Researcher: The target is a DUF2267 domain-containing protein.

Target sequence: MAHISLIDKSMHKTYSWLYEIEEHMGWDEGNEGRALSLLKSTLHRLRDNLLINDLAHFAAQLPVLVRGLLFEAWNPDHTPVKDRKHGEFLAAVLHGLPETHKNIDIEEGVKAIFKTLYYKIDPLEVEKLKKVLPDSIKVLLP

Starting minibinder sequence: EKKYVIYAELISRKVGEEWLVSLDLSLSDKKTGEIIGRKRIRKEFPPNSKEAKELEKKLRNYIKELAEELKDVEVVEVQ

The two are predicted to dock like this:
């Protein structure tokens, strides 16, 4: 079987993010599915809180497969949502998880995703994202 | 005709008030794509640390050495 280098690099890059999430959560190997669902749900609620230009800027910083996850099932007619309290954001992220993954400290989970962003993309670009997020979400970033 | 691929991701940049140097390696079977193993070398340093620059240089050389020494292994750097 021949491997296409771009596709293979993209898969590795995606797994590298999942491993980083496991590290920040203190999860053992084999939790990639949990990490993936947490990543996807968090990115979806972040996306839904952003104006389209800010979303485009953020998306440009992501590896290609993670960017694909960001835009899955996006309905721009309903954005931006306005999460006025961080609990509203957290509840939405928790709701987006498969039932078998909901046994989690969701605030810890979301903070781990934001920490992963700081480790995996340019921290200056994460600071730009922070500036355009609602105050209710900013408290979850380091 | 390589049997294995090592994906190497080296990060050296400021995170918070520290400088992060981190190398993530994953070993994959080239035919199946199965990840067989992984390894991480990671250390944080004060800002402007000479030790961080030296570790980064050592890790870059290590990646080159892997590519030269392992005959059945293709080494692919990932940004």
């Amino acid at each position: 079987m021949a491997h296409i280098s771009l596709i293979d690099k993209s898969m590795h890059k995606t797994y590298s993010w999942l491993y980083e999430i496991e590290e920040h959560m203190g999860w053992d190997e084999g939790n990639e599915g949990r990490a993936l669902s947490l990543l996807k749900s968090t990115l979806h609620r972040l996306r839904d809180n952003l104006l389209i230009n800010d979303l485009a800027h953020f998306a440009a910083q992501l590896p290609v497969l993670v960017r694909g996850l960001l835009f899955e099932a996006w309905n721009p007619d309903h954005t931006p949502v306005k999460d006025r309290k961080h609990g509203e954001f957290l509840a939405a992220v928790l709701h987006g998880l498969p039932e078998t993954h909901k046994n989690i400290d969701i605030e810890e989970g979301v903070k781990a995703i934001f920490k992963t962003l700081y480790y995996k993309i340019d921290p200056l670009e994460v600071e730009k994202l922070k500036k355009v997020l609602p105050d209710s979400i900013k408290v979850l970033l380091p | 005709e390589k049997k294995y691929v090592i994906y190497a991701e080296l990060i050296s940049r400021k995170v918070g008030e520290e400088w992060l140097v981190s190398l993530d390696l994953s070993l994959s079977d080239k035919k199946t794509g199965e990840i067989i193993g992984r390894k991480r070398i990671r250390k944080e340093f004060p800002p402007n640390s000479k030790e961080a620059k030296e570790l980064e240089k050592k890790l870059r050389n290590y990646i080159k050495e892997l590519a030269e020494e392992l005959k059945d292994v293709e080494v692919v750097e990932v940004q």

Modeller: The structures and binding effects, however plausible, are computed rather than measured.

Researcher: With asparagine in place of the binder's Arg38 and valine in place of Arg40, is the variant predicted to bind less or more avidly than our template, the starting design?

Modeller: Far less avidly. Arg38 lies against target Tyr19 and forms a salt bridge with target Glu29, while Arg40 pairs with target Glu20. The variant has no reliably modelled binding position. Losing positive charge opposite an acidic patch is a likely cause, though neither substitution is isolated.

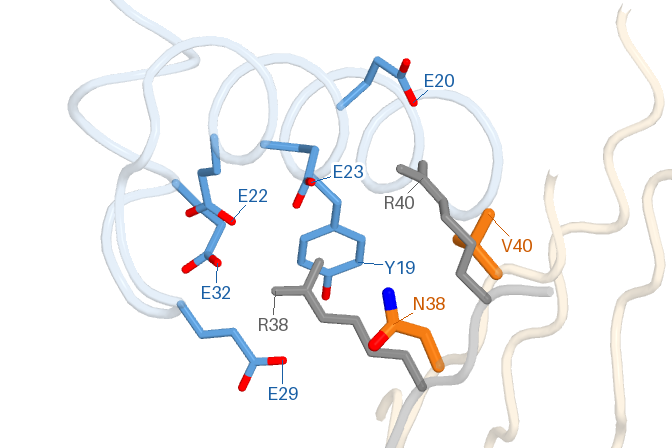
Asparagine and valine in place of Arg38 and Arg40 near target Tyr19, Glu20 and Glu29, with old side chains gray, new ones orange and target residues blue. These views use one predicted model apiece and draw its polar contacts as dashes; the discussion ignores those that don't recur across predictions.

Researcher: How does predicted affinity change with serine in place of Tyr7 and tryptophan in place of Arg13?

Modeller: It falls. Serine still touches target His12. Tryptophan rests along target residues Lys120 to Pro123 but lacks arginine's hydrogen bonds to the target backbone at Tyr119 and Ile121. Either substitution could be responsible.

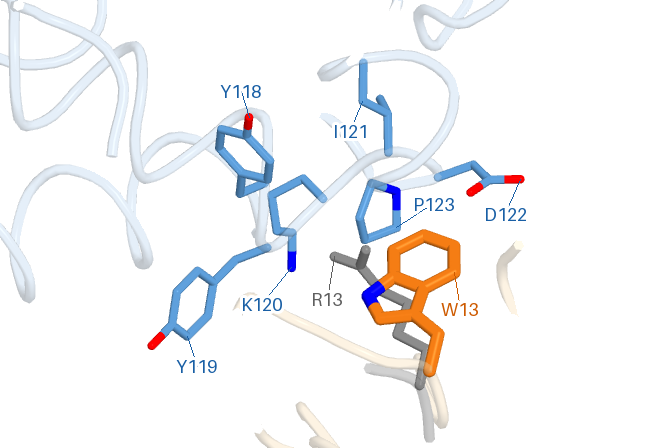
Tryptophan in place of Arg13, beside target residues Tyr118 to Pro123.

Researcher: What is asparagine in place of Arg42 likely to do to binding?

Modeller: Likely diminish it. Arg42 pairs with target Glu20 and leans on target Tyr119. Asparagine instead hydrogen-bonds to target Glu20 and Glu23, probably a poor exchange for charge and reach. Binder Arg38 also loses its bridge to target Glu29.

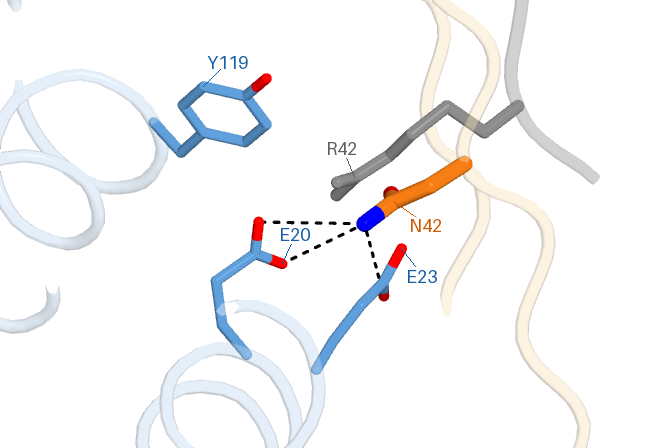
Asparagine in place of Arg42, with target Glu20, Glu23 and Tyr119.

Researcher: Is the target expected to be bound less tightly with aspartate in place of Asn48 and proline in place of Lys71?

Modeller: No, about equally tightly. Neither loop position has a lasting target contact before or after, and the template stays unchanged.

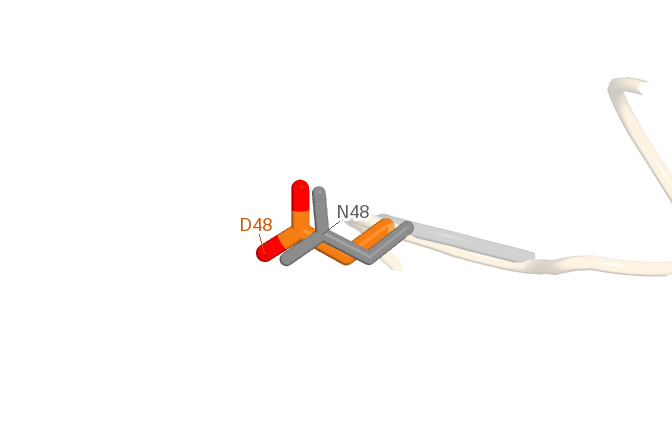
Aspartate in place of Asn48, with no target residue close enough to draw.

Researcher: Is histidine in place of Arg38, with isoleucine in place of Arg42, a predicted improvement?

Modeller: No, a step backward. Histidine stays against target Tyr19, but the salt bridge to target Glu29 becomes a hydrogen bond. Isoleucine only grazes target Glu20 and Glu23, giving up another salt bridge and the contact with target Tyr119. The two effects cannot be separated here.

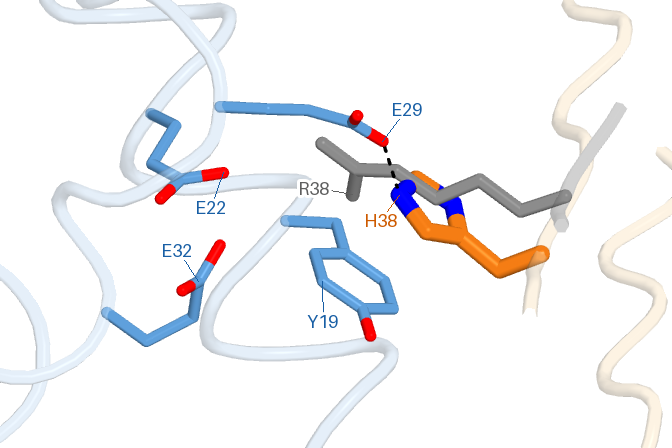
Histidine in place of Arg38, near target Tyr19, Glu22 and Glu29.

Researcher: With histidine in place of Arg13, is the variant modelled to bind less or more avidly?

Modeller: More avidly, and it becomes the template. This first-strand position keeps touching target Pro123, while its hydrogen bonds shift from the target backbone at Tyr119 and Ile121 to Tyr118 and Tyr119. Binder Val15 also gains contact with target Tyr118. A compact polar ring may fit this helix end better.

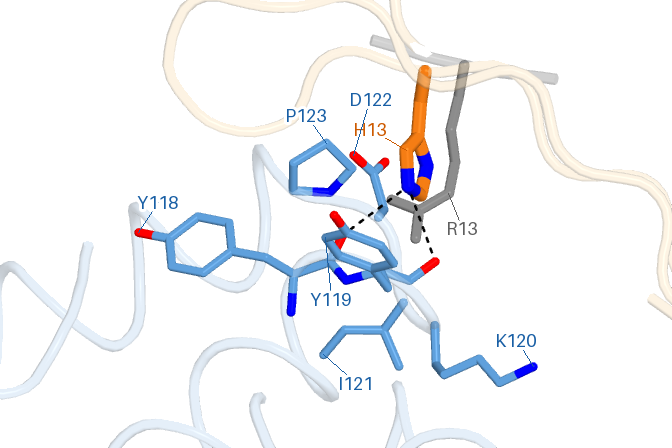
Histidine in place of Arg13, beside target Tyr118, Tyr119, Ile121 and Pro123.

Researcher: Describe the change in predicted affinity with isoleucine in place of Val15 and asparagine in place of Arg40.

Modeller: It falls sharply. Isoleucine keeps valine's contacts with target Tyr118 and Tyr119, whereas asparagine loses the bridge to target Glu20 and forms nothing lasting instead. That points to position 40, without proving it.

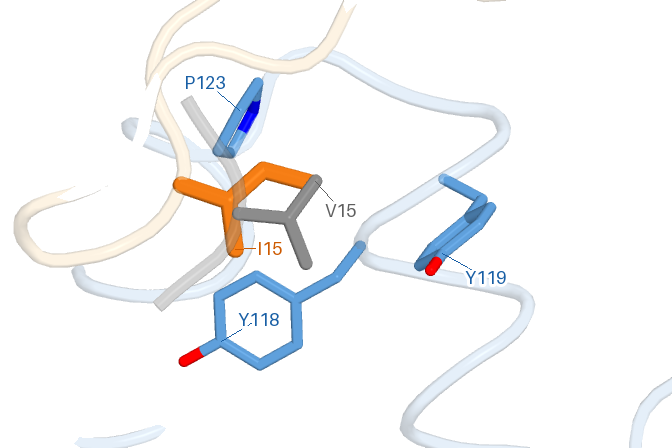
Isoleucine in place of Val15, with target Tyr118, Tyr119 and Pro123.

Researcher: What is arginine in place of Tyr7 expected to do to binding?

Modeller: Diminish it greatly. Tyr7 lies against target Ile4 and His12. Arginine hydrogen-bonds to that histidine but loses the isoleucine, as do binder Val5, Glu74 and Val76. An aromatic ring probably suits this partly nonpolar surface better than a flexible, charged chain.

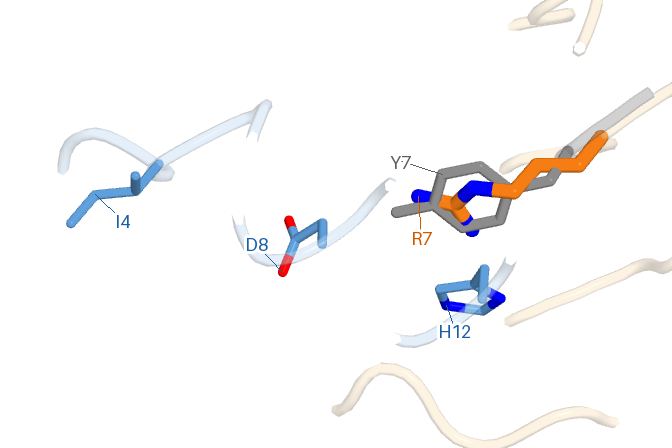
Arginine in place of Tyr7, near target Ile4, Asp8 and His12.

Researcher: Is predicted binding less tight with alanine in place of Glu9?

Modeller: Yes, much less tight. From the first strand, Glu9 forms salt bridges with target Lys13 and Lys120 and a hydrogen bond with target Ser16. Alanine's methyl group can make none of these, which probably explains the drop.

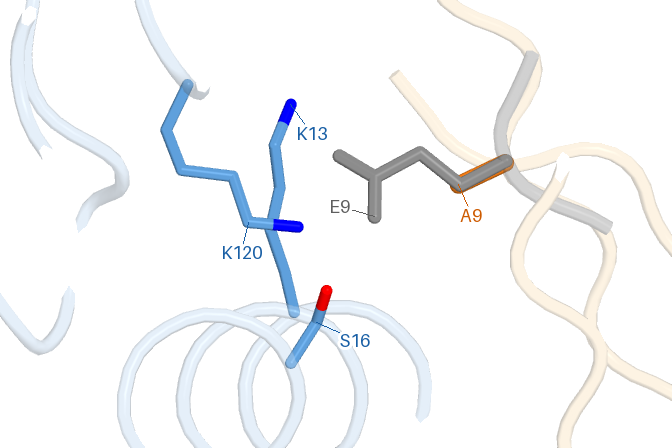
Alanine in place of Glu9, with target Lys13, Ser16 and Lys120.

Researcher: Is tryptophan in place of Gly33 predicted to improve on the template?

Modeller: No, it is roughly equal and is not kept. The loop glycine has no persistent contact, while tryptophan reaches target Met1, His3 and Met11. The contacts do not explain why this added packing brings no gain.

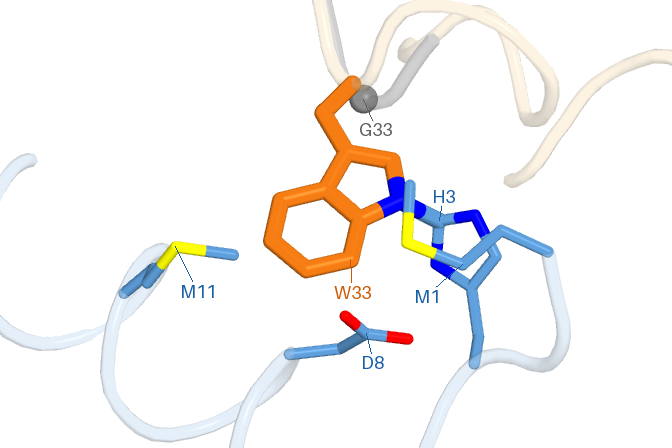
Tryptophan in place of Gly33, near target Met1, His3 and Met11.

Researcher: Should we expect less or more avid binding with glutamine in place of Arg38?

Modeller: Less avid. Glutamine preserves the contact with target Tyr19 but offers target Glu29 a hydrogen bond instead of a salt bridge. Contacts with target Ile4 also drop away elsewhere, so the lost charge may not be the whole cause.

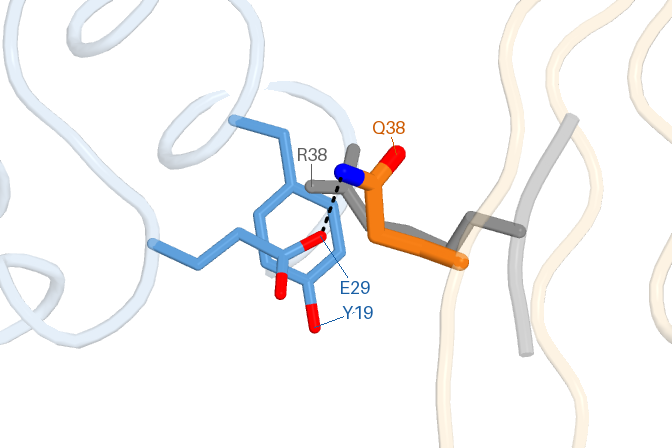
Glutamine in place of Arg38, with target Tyr19 and Glu29.

Researcher: What happens to predicted affinity with histidine in place of Arg40?

Modeller: It falls steeply. Histidine, shorter and mostly neutral, only brushes target Glu20, where arginine forms a salt bridge. Contacts with target Ile4 again thin out. This variant isolates position 40 and suggests it needs a long, positive side chain.

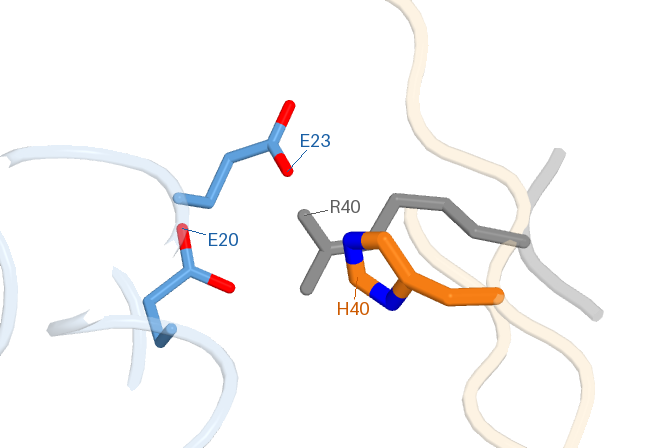
Histidine in place of Arg40, near target Glu20 and Glu23.

Researcher: What is tyrosine in place of Lys30 likely to do to modelled binding?

Modeller: Likely nothing much, so the template stands. The loop lysine skims target Ala2 and Ile4, and tyrosine is just as marginal against target His3.

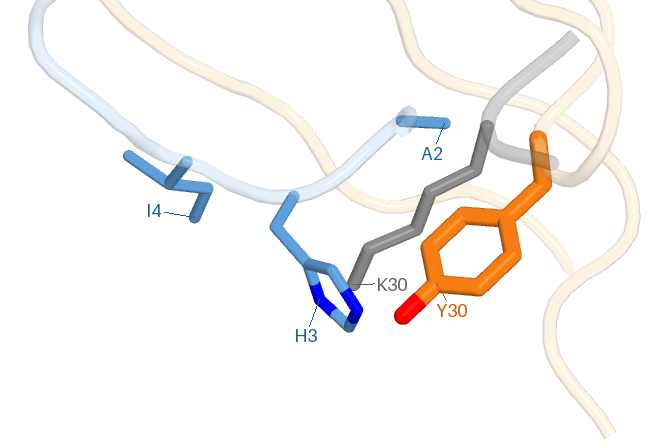
Tyrosine in place of Lys30, beside target Ala2, His3 and Ile4.

Researcher: Is the target predicted to be held less tightly with lysine in place of Gly33 and isoleucine in place of Val78?

Modeller: No, more tightly, and both enter the template. Lysine makes a salt bridge with target Asp8, which glycine cannot offer. Isoleucine extends valine's contact with target Lys13 to target Lys9 and His12. Either or both may help, and the gain comes despite lost contacts with target Ile4.

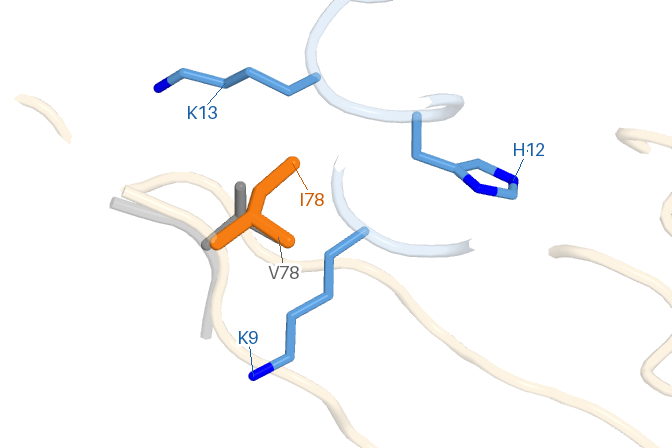
Isoleucine in place of Val78, with target Lys9, His12 and Lys13.

Researcher: Is phenylalanine in place of Arg42, with tyrosine in place of Ile78, a predicted improvement?

Modeller: No, a large step backward. Phenylalanine loses arginine's hold on target Glu20 and Tyr119. Tyrosine gains a hydrogen bond to the backbone of target His12 but leaves target Lys9. The earlier asparagine variant makes position 42 a suspect, though tyrosine may contribute.

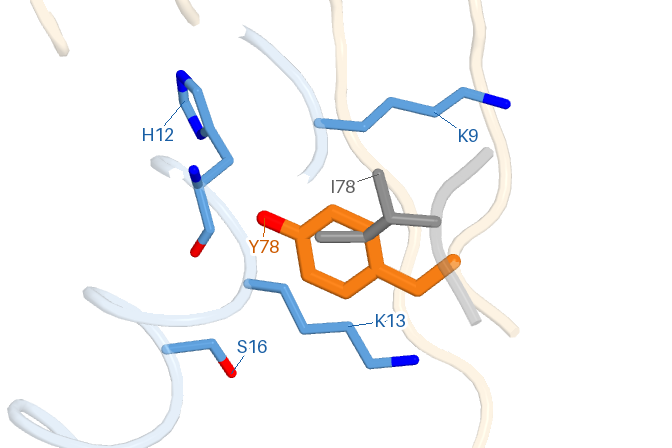
Tyrosine in place of Ile78, near target Lys9, His12 and Lys13.

Researcher: With isoleucine in place of Ser26, is computed binding less or more avid?

Modeller: More avid, and this becomes the template. Serine, on the second strand, scarcely reaches target His12, whereas isoleucine settles against target His12, Ser16 and Tyr19. It probably fills space along that helix face. Binder Val5 and Tyr7 also regain target Ile4, and binder Ile11 meets target Lys120.

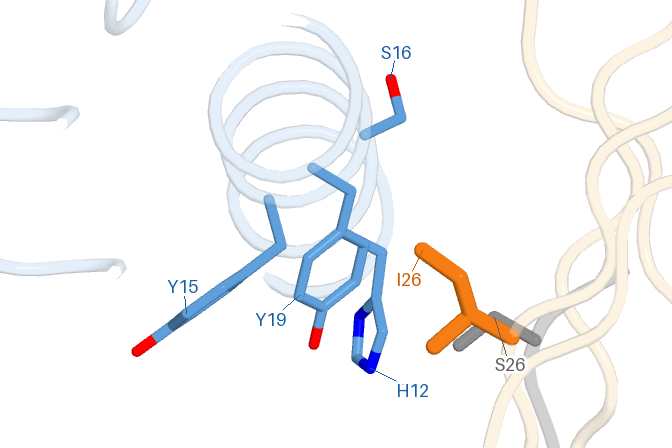
Isoleucine in place of Ser26, with target His12, Tyr15, Ser16 and Tyr19.

Researcher: Describe the change in predicted affinity with serine in place of Glu1.

Modeller: It holds about steady, and the substitution is not kept. The terminal glutamate has no stable target contact, and serine merely grazes target Met1.

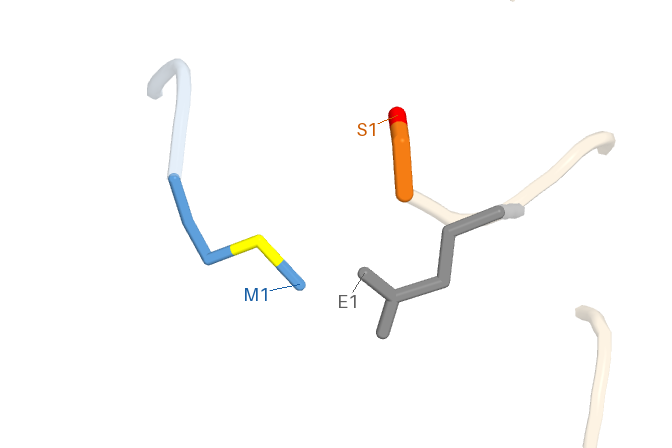
Serine in place of Glu1, near target Met1.

Researcher: What is histidine in place of Arg38, on its own, expected to do to binding?

Modeller: Little or nothing, so arginine stays. In this template it pairs with target Glu22. Histidine hydrogen-bonds to target Glu29 instead, and both rest on target Tyr19. Glutamine makes similar contacts yet fares worse on an earlier template, so contacts alone do not explain this tolerance; the ring or the changed template may matter.

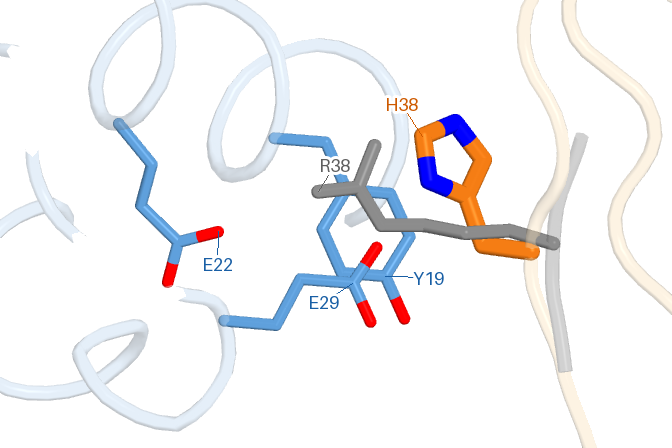
Histidine in place of Arg38, with target Tyr19, Glu22 and Glu29.

Researcher: Which design is best overall?

Modeller: The one with histidine in place of Arg13, isoleucine in place of Ser26, lysine in place of Gly33 and isoleucine in place of Val78. It is predicted to be far better than the start, with a confidently modelled interface.

Final sequence: EKKYVIYAELISHKVGEEWLVSLDLILSDKKTKEIIGRKRIRKEFPPNSKEAKELEKKLRNYIKELAEELKDVEVVEIQ

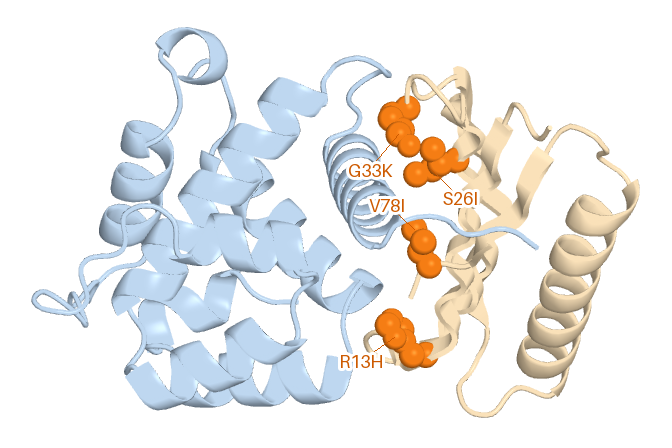
The final complex, target pale blue and binder pale orange, with the substituted His13, Ile26, Lys33 and Ile78 as orange spheres.

Researcher: What does this target want from a binder?

Modeller: The predictions favor strands that match the charges on its helices. Binder Glu9 supplies an acid between target Lys13 and Lys120, while Arg40 and Arg42 bring long, positive chains to target Glu20. Binder position 38 covers target Tyr19 and accepts arginine or, in the final template, histidine.

Around these, they favor an aromatic ring at binder position 7 against target Ile4 and His12, a compact hydrogen-bonding ring at 13 by the target backbone at Tyr118 and Tyr119, and a branched nonpolar chain at 26. Binder Lys33 and Ile78 are supported only as a pair.

They disfavor removing the charge at binder positions 9, 40 or 42, arginine at 7 and glutamine at 38. The peripheral substitutions at 1, 30, 48 and 71, like tryptophan at 33, bring no predicted gain.